Researcher: The target is heat shock protein HslJ from Sinobacterium: MKKILLAALIASTAACSQLNGVTDMMSSDSLVGKWDISSINNEAVNEDSKAYIEFGKDGKVHGNSSCNNFTGGFDIAKMGLDFGPIAGTRKLCDNAANLQETKLLQALPKVSDYGIEDGGLVLKDAEGNTLVKAQRQ

The starting nanobody, numbered sequentially along its chain, is: EVQLVESGGGLVQTGGSLRLSCTASGSISIFDAMGWYRQVPGTQYELVAGIDDDGGTNYEDSVKGRFTISRDNAKNTLYLQMNSLKPEDTGMYYCAGLSYAAAKMSWGQGTQVTVSS

Predicted structure:
Amino acid sequence: MKKILLAALIASTAACSQLNGVTDMMSSDSLVGKWDISSINNEAVNEDSKAYIEFGKDGKVHGNSSCNNFTGGFDIAKMGLDFGPIAGTRKLCDNAANLQETKLLQALPKVSDYGIEDGGLVLKDAEGNTLVKAQRQ
Amino acid sequence: EVQLVESGGGLVQTGGSLRLSCTASGSISIFDAMGWYRQVPGTQYELVAGIDDDGGTNYEDSVKGRFTISRDNAKNTLYLQMNSLKPEDTGMYYCAGLSYAAAKMSWGQGTQVTVSS
Repeated sequence: MKKILLAALIASTAACSQLNGVTDMMSSDSLVGKWDISSINNEAVNEDSKAYIEFGKDGKVHGNSSCNNFTGGFDIAKMGLDFGPIAGTRKLCDNAANLQETKLLQALPKVSDYGIEDGGLVLKDAEGNTLVKAQRQ
Repeated sequence: EVQLVESGGGLVQTGGSLRLSCTASGSISIFDAMGWYRQVPGTQYELVAGIDDDGGTNYEDSVKGRFTISRDNAKNTLYLQMNSLKPEDTGMYYCAGLSYAAAKMSWGQGTQVTVSS
């Protein structure tokens, strides 16, 4: 009686821990890939924008902000989505592209959560406000 | 707020040279990038040359090899050396600084460059 009851309790605890780990990995996989940015702070990107963000399975992110390339890290802990420091080139482009880039680079550090629905990505701040919208490529 | 003031414009003949200066009222290290834009009245501003805080440069194709951008952080000054000037280089030249932290471009008042045939 003692051995069977202890084994059952241990097995149940281990199974719950394993299921939580798998759920976290599956959430990461849904974010992975390239997303064409459609809006920043609820304003549509410039008409000629090619801005995108790509999440890698290795926890690295890269993209183009409309003028410059950027790279960084990301983490999808139980608290949602966090970016590490973003690095990139800093050339100047036309004024509209420069301003769009600035808005994107200011938005990314504020991201703390994300949602995916019907191929649309929404990046949100801690208060649930939309910072970036994008479409899966 | 850092103000930008251009100088060094003027009238020059085709093939001549000018050196533009842009003096800041404070440290230019607040800018992630600085550059020169030009405009003929009634047209869009066009980037001429840019320089970042690490010294990386980019140029419009029509000025490559003729124009050189540089910065002197100790003097808080941005320069544009313009050689082999052509009539199509005529325009109002503006110094600009981009600050990601401020989410804006800071602009000078402009200096006129006129290249005669």

Modeller: All structures and binding effects discussed here are computed, not measured.

Researcher: What do the binder replacements D52W and G56Q do?

Modeller: Together they are expected to help, so this design becomes the template, the best so far and the basis for further changes. In CDR2, D52 lies against target R90 alone, while tryptophan covers both R90 and K91. Q56 also reaches R90, where glycine has no lasting contact. The larger surfaces plausibly suit those long target side chains, although binder Y100 loses some packing and A101 loses its backbone hydrogen bond to target Q106.

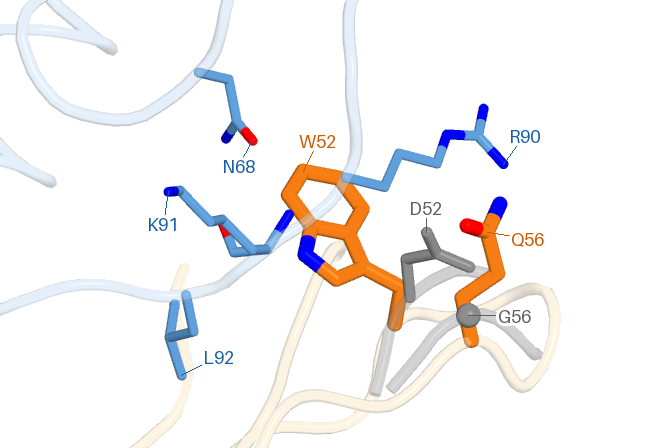
D52W and G56Q, with old side chains gray, new ones orange, and target N68, R90, K91 and L92 blue. Only one of the repeated predictions is pictured each time, with dashes for its possible hydrogen bonds; some don't hold up in repeat predictions, and the text doesn't count them.

Researcher: What about W52I with A101N?

Modeller: That pair is expected to hurt badly. In the template, W52 rests on target R90 and K91, and A101 in CDR3 grazes target Q106. The variant cannot be placed reliably, so losing the broad aromatic ring is only a possible cause.

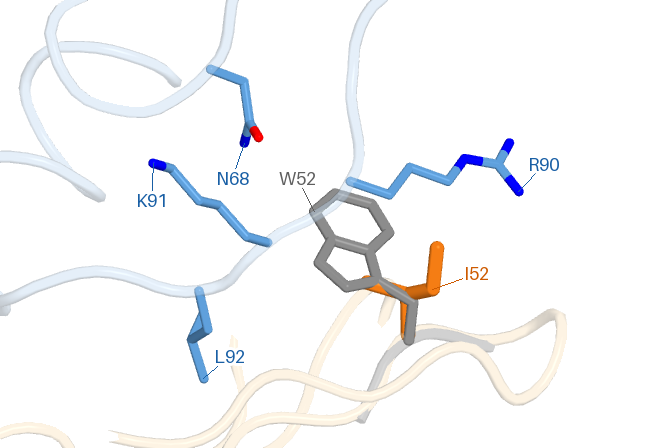
W52I laid onto the template's pose, beside target R90, K91 and L92.

Researcher: How do L98F and A103Y fare in CDR3?

Modeller: They are expected to hurt greatly. Binder L98 sits against target L92 and N98, while A103 skims target L99, T102 and Q106. Two added rings may crowd this region, but there is no dependable pose to confirm it.

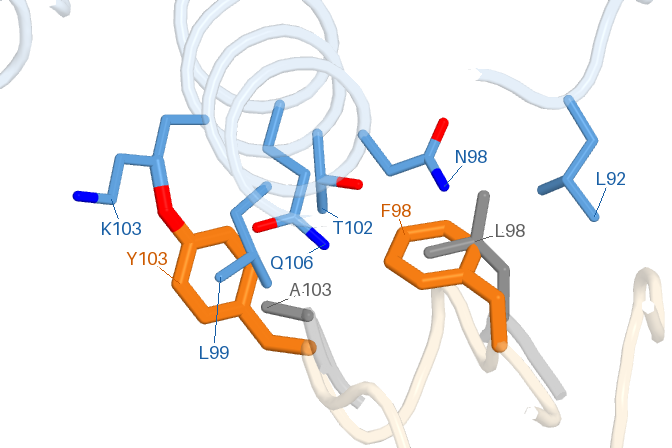
L98F and A103Y with target L92, N98, L99, T102, K103 and Q106.

Researcher: And D53S with D54P in CDR2?

Modeller: Predicted binding is about unchanged, and the template stays. D53 only brushes target R90 here, while D54 lies against it and forms a salt bridge. Neither new residue keeps a steady target contact, which suggests that these acids are dispensable in this setting.

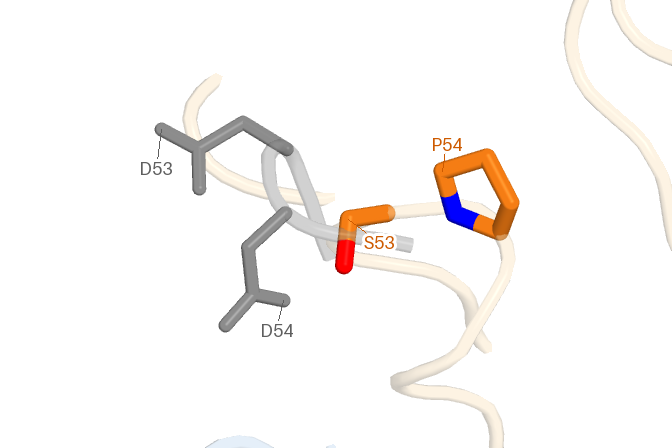
D53S and D54P, with the template binder laid onto the variant's pose and no target residue close enough to draw.

Researcher: What happens with W52D and Y100K?

Modeller: This step is expected to hurt severely. It removes the tryptophan covering target R90 and K91, along with the CDR3 tyrosine that hydrogen-bonds to target E101 and leans on T102. Charged side chains may be poor substitutes for that packing, but without a trustworthy pose the new contacts are unknown.

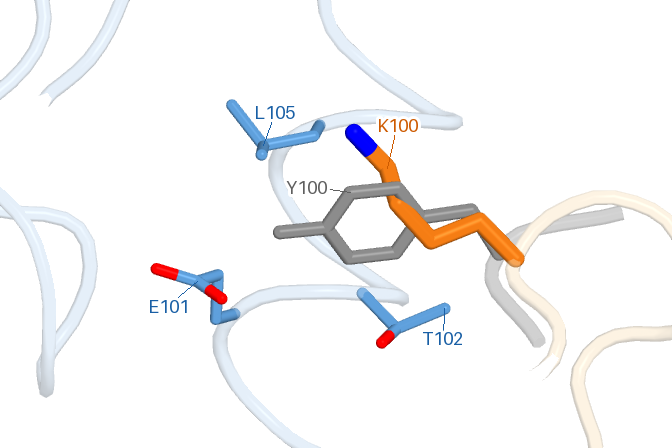
Y100K laid onto the template's pose, beside target E101, T102 and L105.

Researcher: Suppose the replacements are D54Y and Y100W.

Modeller: They are expected to hurt. Y54 gives up the packing and salt bridge with target R90. W100 rests against target E101, T102 and L105 and keeps the backbone hydrogen bond to Q106, but loses tyrosine's bond to E101. Since the D54P step tolerates losing the acid, I suspect the added bulk or the lost hydrogen bond.

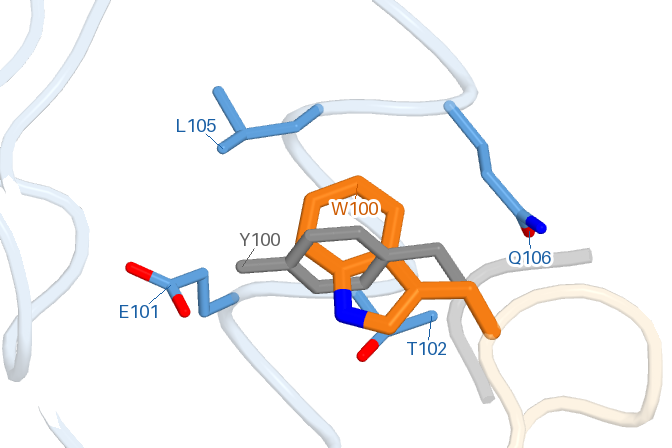
Y100W with target E101, T102, L105 and Q106.

Researcher: What comes of Y100R and A103V?

Modeller: These are expected to help, and both enter the template. Where A103 hardly reaches the target helix, V103 settles against its T102 and K103. R100 retains the contact with target T102 and the backbone bond to Q106, but loses the E101 hydrogen bond and lies near the like-charged R90. Valine's closer fit is a plausible source of the gain, though the two effects are not separated.

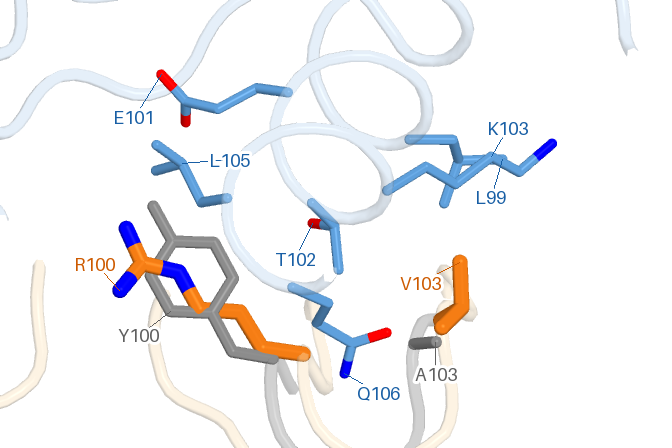
Y100R and A103V with target L99, E101, T102, K103, L105 and Q106.

Researcher: How about V103A with M105F?

Modeller: That is expected to hurt a great deal. Alanine surrenders valine's packing against target T102 and K103. Further along CDR3, F105 keeps methionine's contacts with target N95 and L99 and adds N98. Either the lost packing or an awkward fit of the rigid ring could be responsible.

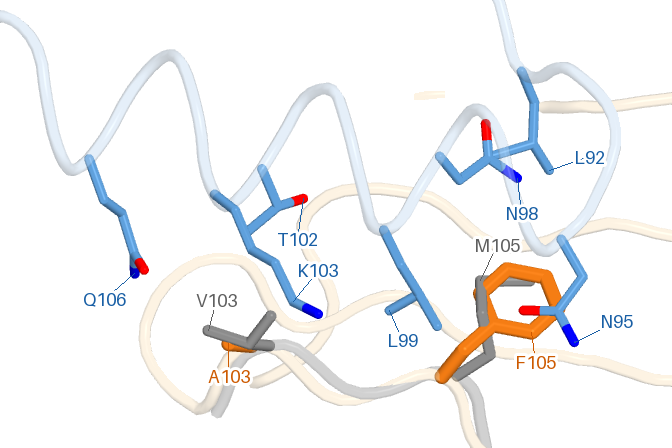
V103A and M105F with target N95, N98, L99, T102 and K103.

Researcher: Back in CDR2, what do D54N and N58K do?

Modeller: They are expected to hurt heavily, leaving no reliable pose. The template's D54 pairs with target R90, while N58 lies along target K91 and hydrogen-bonds to the L92 backbone. Removing an acid and adding a lysine beside this positive loop may create repulsion and sacrifice that bond.

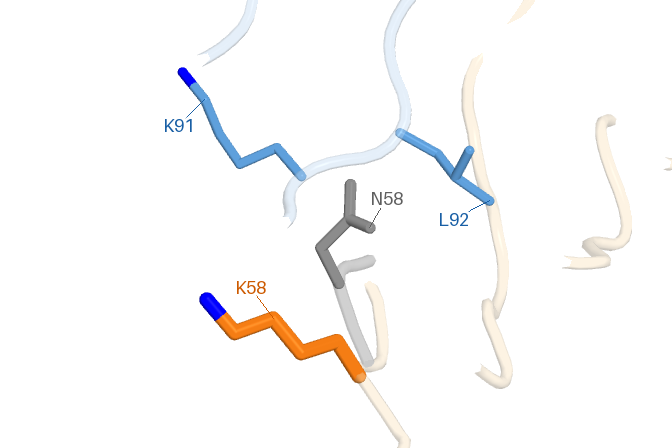
N58K with target K91 and L92.

Researcher: And N58I combined with M105Y?

Modeller: This combination is expected to hurt sharply, and the binder adopts a different pose. Position 58 leaves target K91 and L92 for G59, while position 105 leaves target N95 and L99 for P85, I86 and P109. Isoleucine's side chain cannot hydrogen-bond, and tyrosine may be too bulky for the original site, so either could drive the shift.

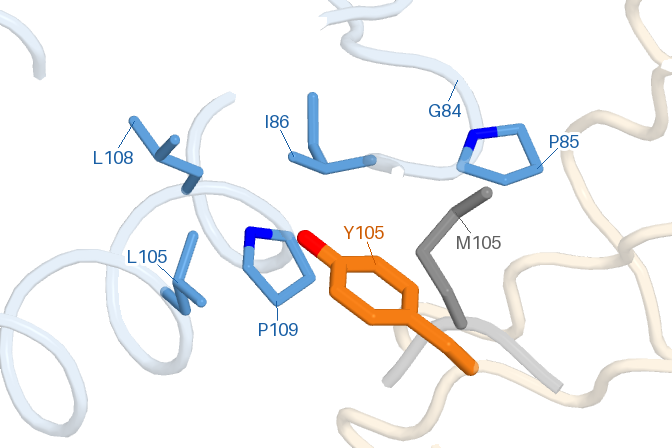
M105Y, with the template binder laid onto the variant's pose, near target P85, I86 and P109.

Researcher: What is the effect of W52A with M105F?

Modeller: It is expected to hurt substantially. A52 still touches target R90 but not K91, and binder D54 and Q56 stop packing against R90, suggesting that tryptophan helps organize its neighbours. F105 keeps target N95 but trades L99 for N98, so it may share the blame.

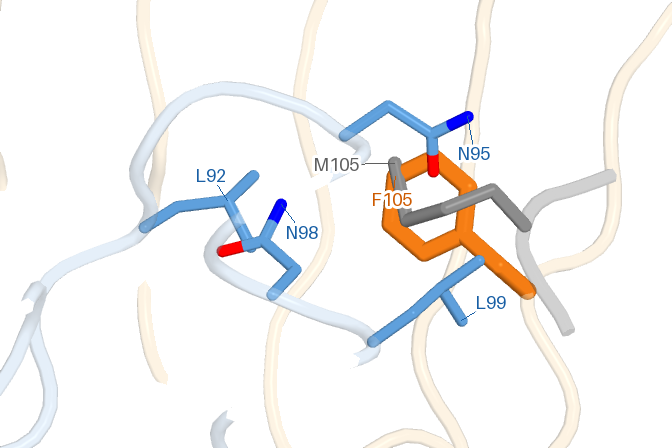
M105F with target L92, N95, N98 and L99.

Researcher: What about G50S and A101S?

Modeller: The two serines are expected to hurt badly. In CDR2, S50 presses on target L92, which glycine scarcely reaches, and binder A33 gains contact with it too. Meanwhile, N58 loses both its packing against target K91 and its bond to the L92 backbone. S101 merely grazes target Q106, as alanine does. My inference is that even a small side chain at 50 displaces the target loop from N58.

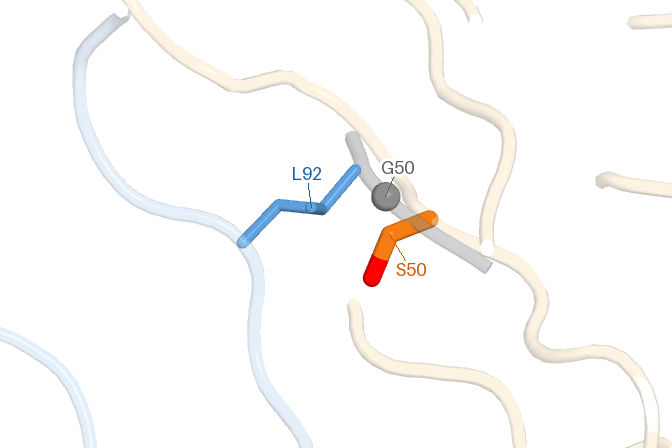
G50S with target L92.

Researcher: How do S99N and M105T fare?

Modeller: They are expected to help, and the template takes both. Binder position 99 in CDR3 has no steady target contact before or after. T105 gives up methionine's contact with target L99, but stays against N95 and adds a hydrogen bond to it. A short hydroxyl-bearing side chain plausibly suits that amide, although an indirect contribution from binder N99 remains possible.

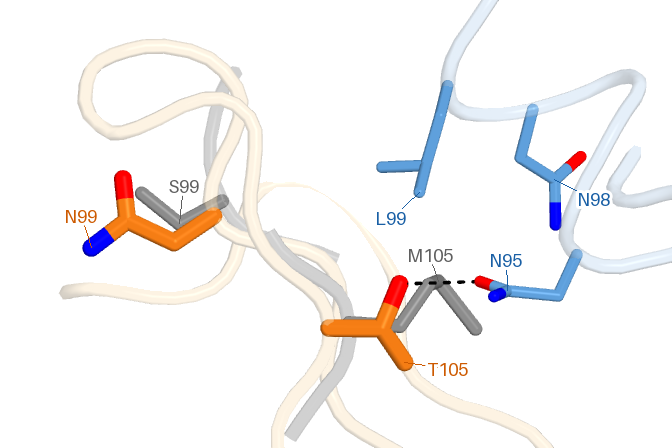
S99N and M105T with target N95, N98 and L99.

Researcher: What follows from L98N and V103N?

Modeller: This step is expected to hurt severely. Binder L98 rests on target N98, and V103 on target T102 and K103. Polar amides may serve poorly in place of these hydrophobic surfaces, though the variant has no credible pose to examine.

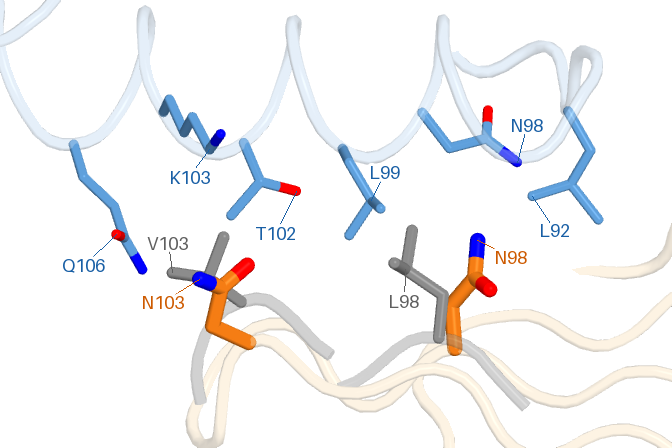
L98N and V103N with target L92, N98, L99, T102, K103 and Q106.

Researcher: And D54S with R100H?

Modeller: Those replacements are expected to hurt. S54 only brushes target R90, losing aspartate's packing and salt bridge. In the current template, R100 forms a salt bridge with target E101. Histidine loses it while keeping the contact with target T102 and the backbone bond to Q106. Removing two charge pairs at once may explain the decline.

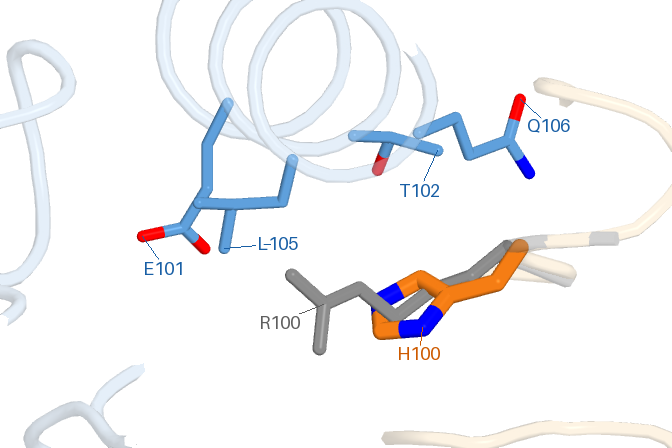
R100H with target E101, T102, L105 and Q106.

Researcher: Which design is best overall?

Modeller: The one carrying D52W, G56Q, S99N, Y100R, A103V and M105T. It is predicted to be far better than the start, with a confidently modelled interface. Its sequence is: EVQLVESGGGLVQTGGSLRLSCTASGSISIFDAMGWYRQVPGTQYELVAGIWDDGQTNYEDSVKGRFTISRDNAKNTLYLQMNSLKPEDTGMYYCAGLNRAAVKTSWGQGTQVTVSS

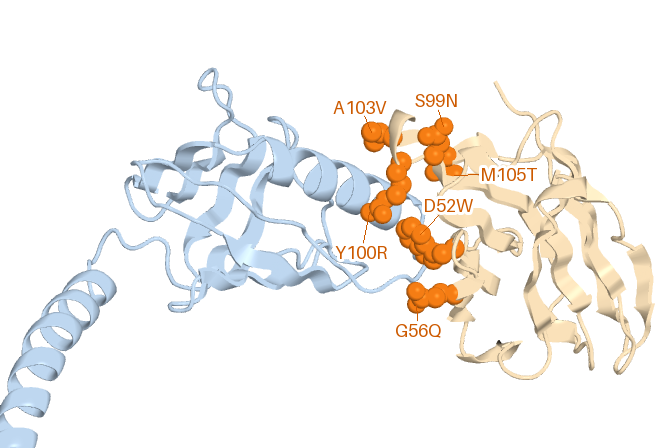
The whole final complex, with the target pale blue, the binder pale orange and side chains that differ from the start as orange spheres.

Researcher: What does this target want from a binder?

Modeller: At the target loop from R90 to C93, the predictions favor broad packing and hydrogen bonds to the backbone. Aromatic W52 covers target R90 and K91 and bonds to the K91 backbone, Q56 adds packing on R90, and the amide of N58 bonds to the L92 backbone. Glycine at binder position 50 seems to leave room for this. Framework Y37 and L47 hold target L92 and C93, with Y37 also bonding to target N98. Binder D53 and D54 pair with R90, though they appear replaceable in at least one combination.

Along the target's helical stretch, the predictions favor moderately sized hydrophobic side chains at binder positions 98 and 103, arginine at 100 reaching target E101, and a small polar threonine at 105, which meets target N95 alongside framework W107.

They disfavor designs that shrink W52, add a side chain at 50, replace N58, put aromatic rings at 105, or make 98 and 103 both aromatic or both polar. Lysine, tryptophan and histidine at 100 also appear only in poorer designs. Every step changes two residues, so each preference for a single position remains an inference.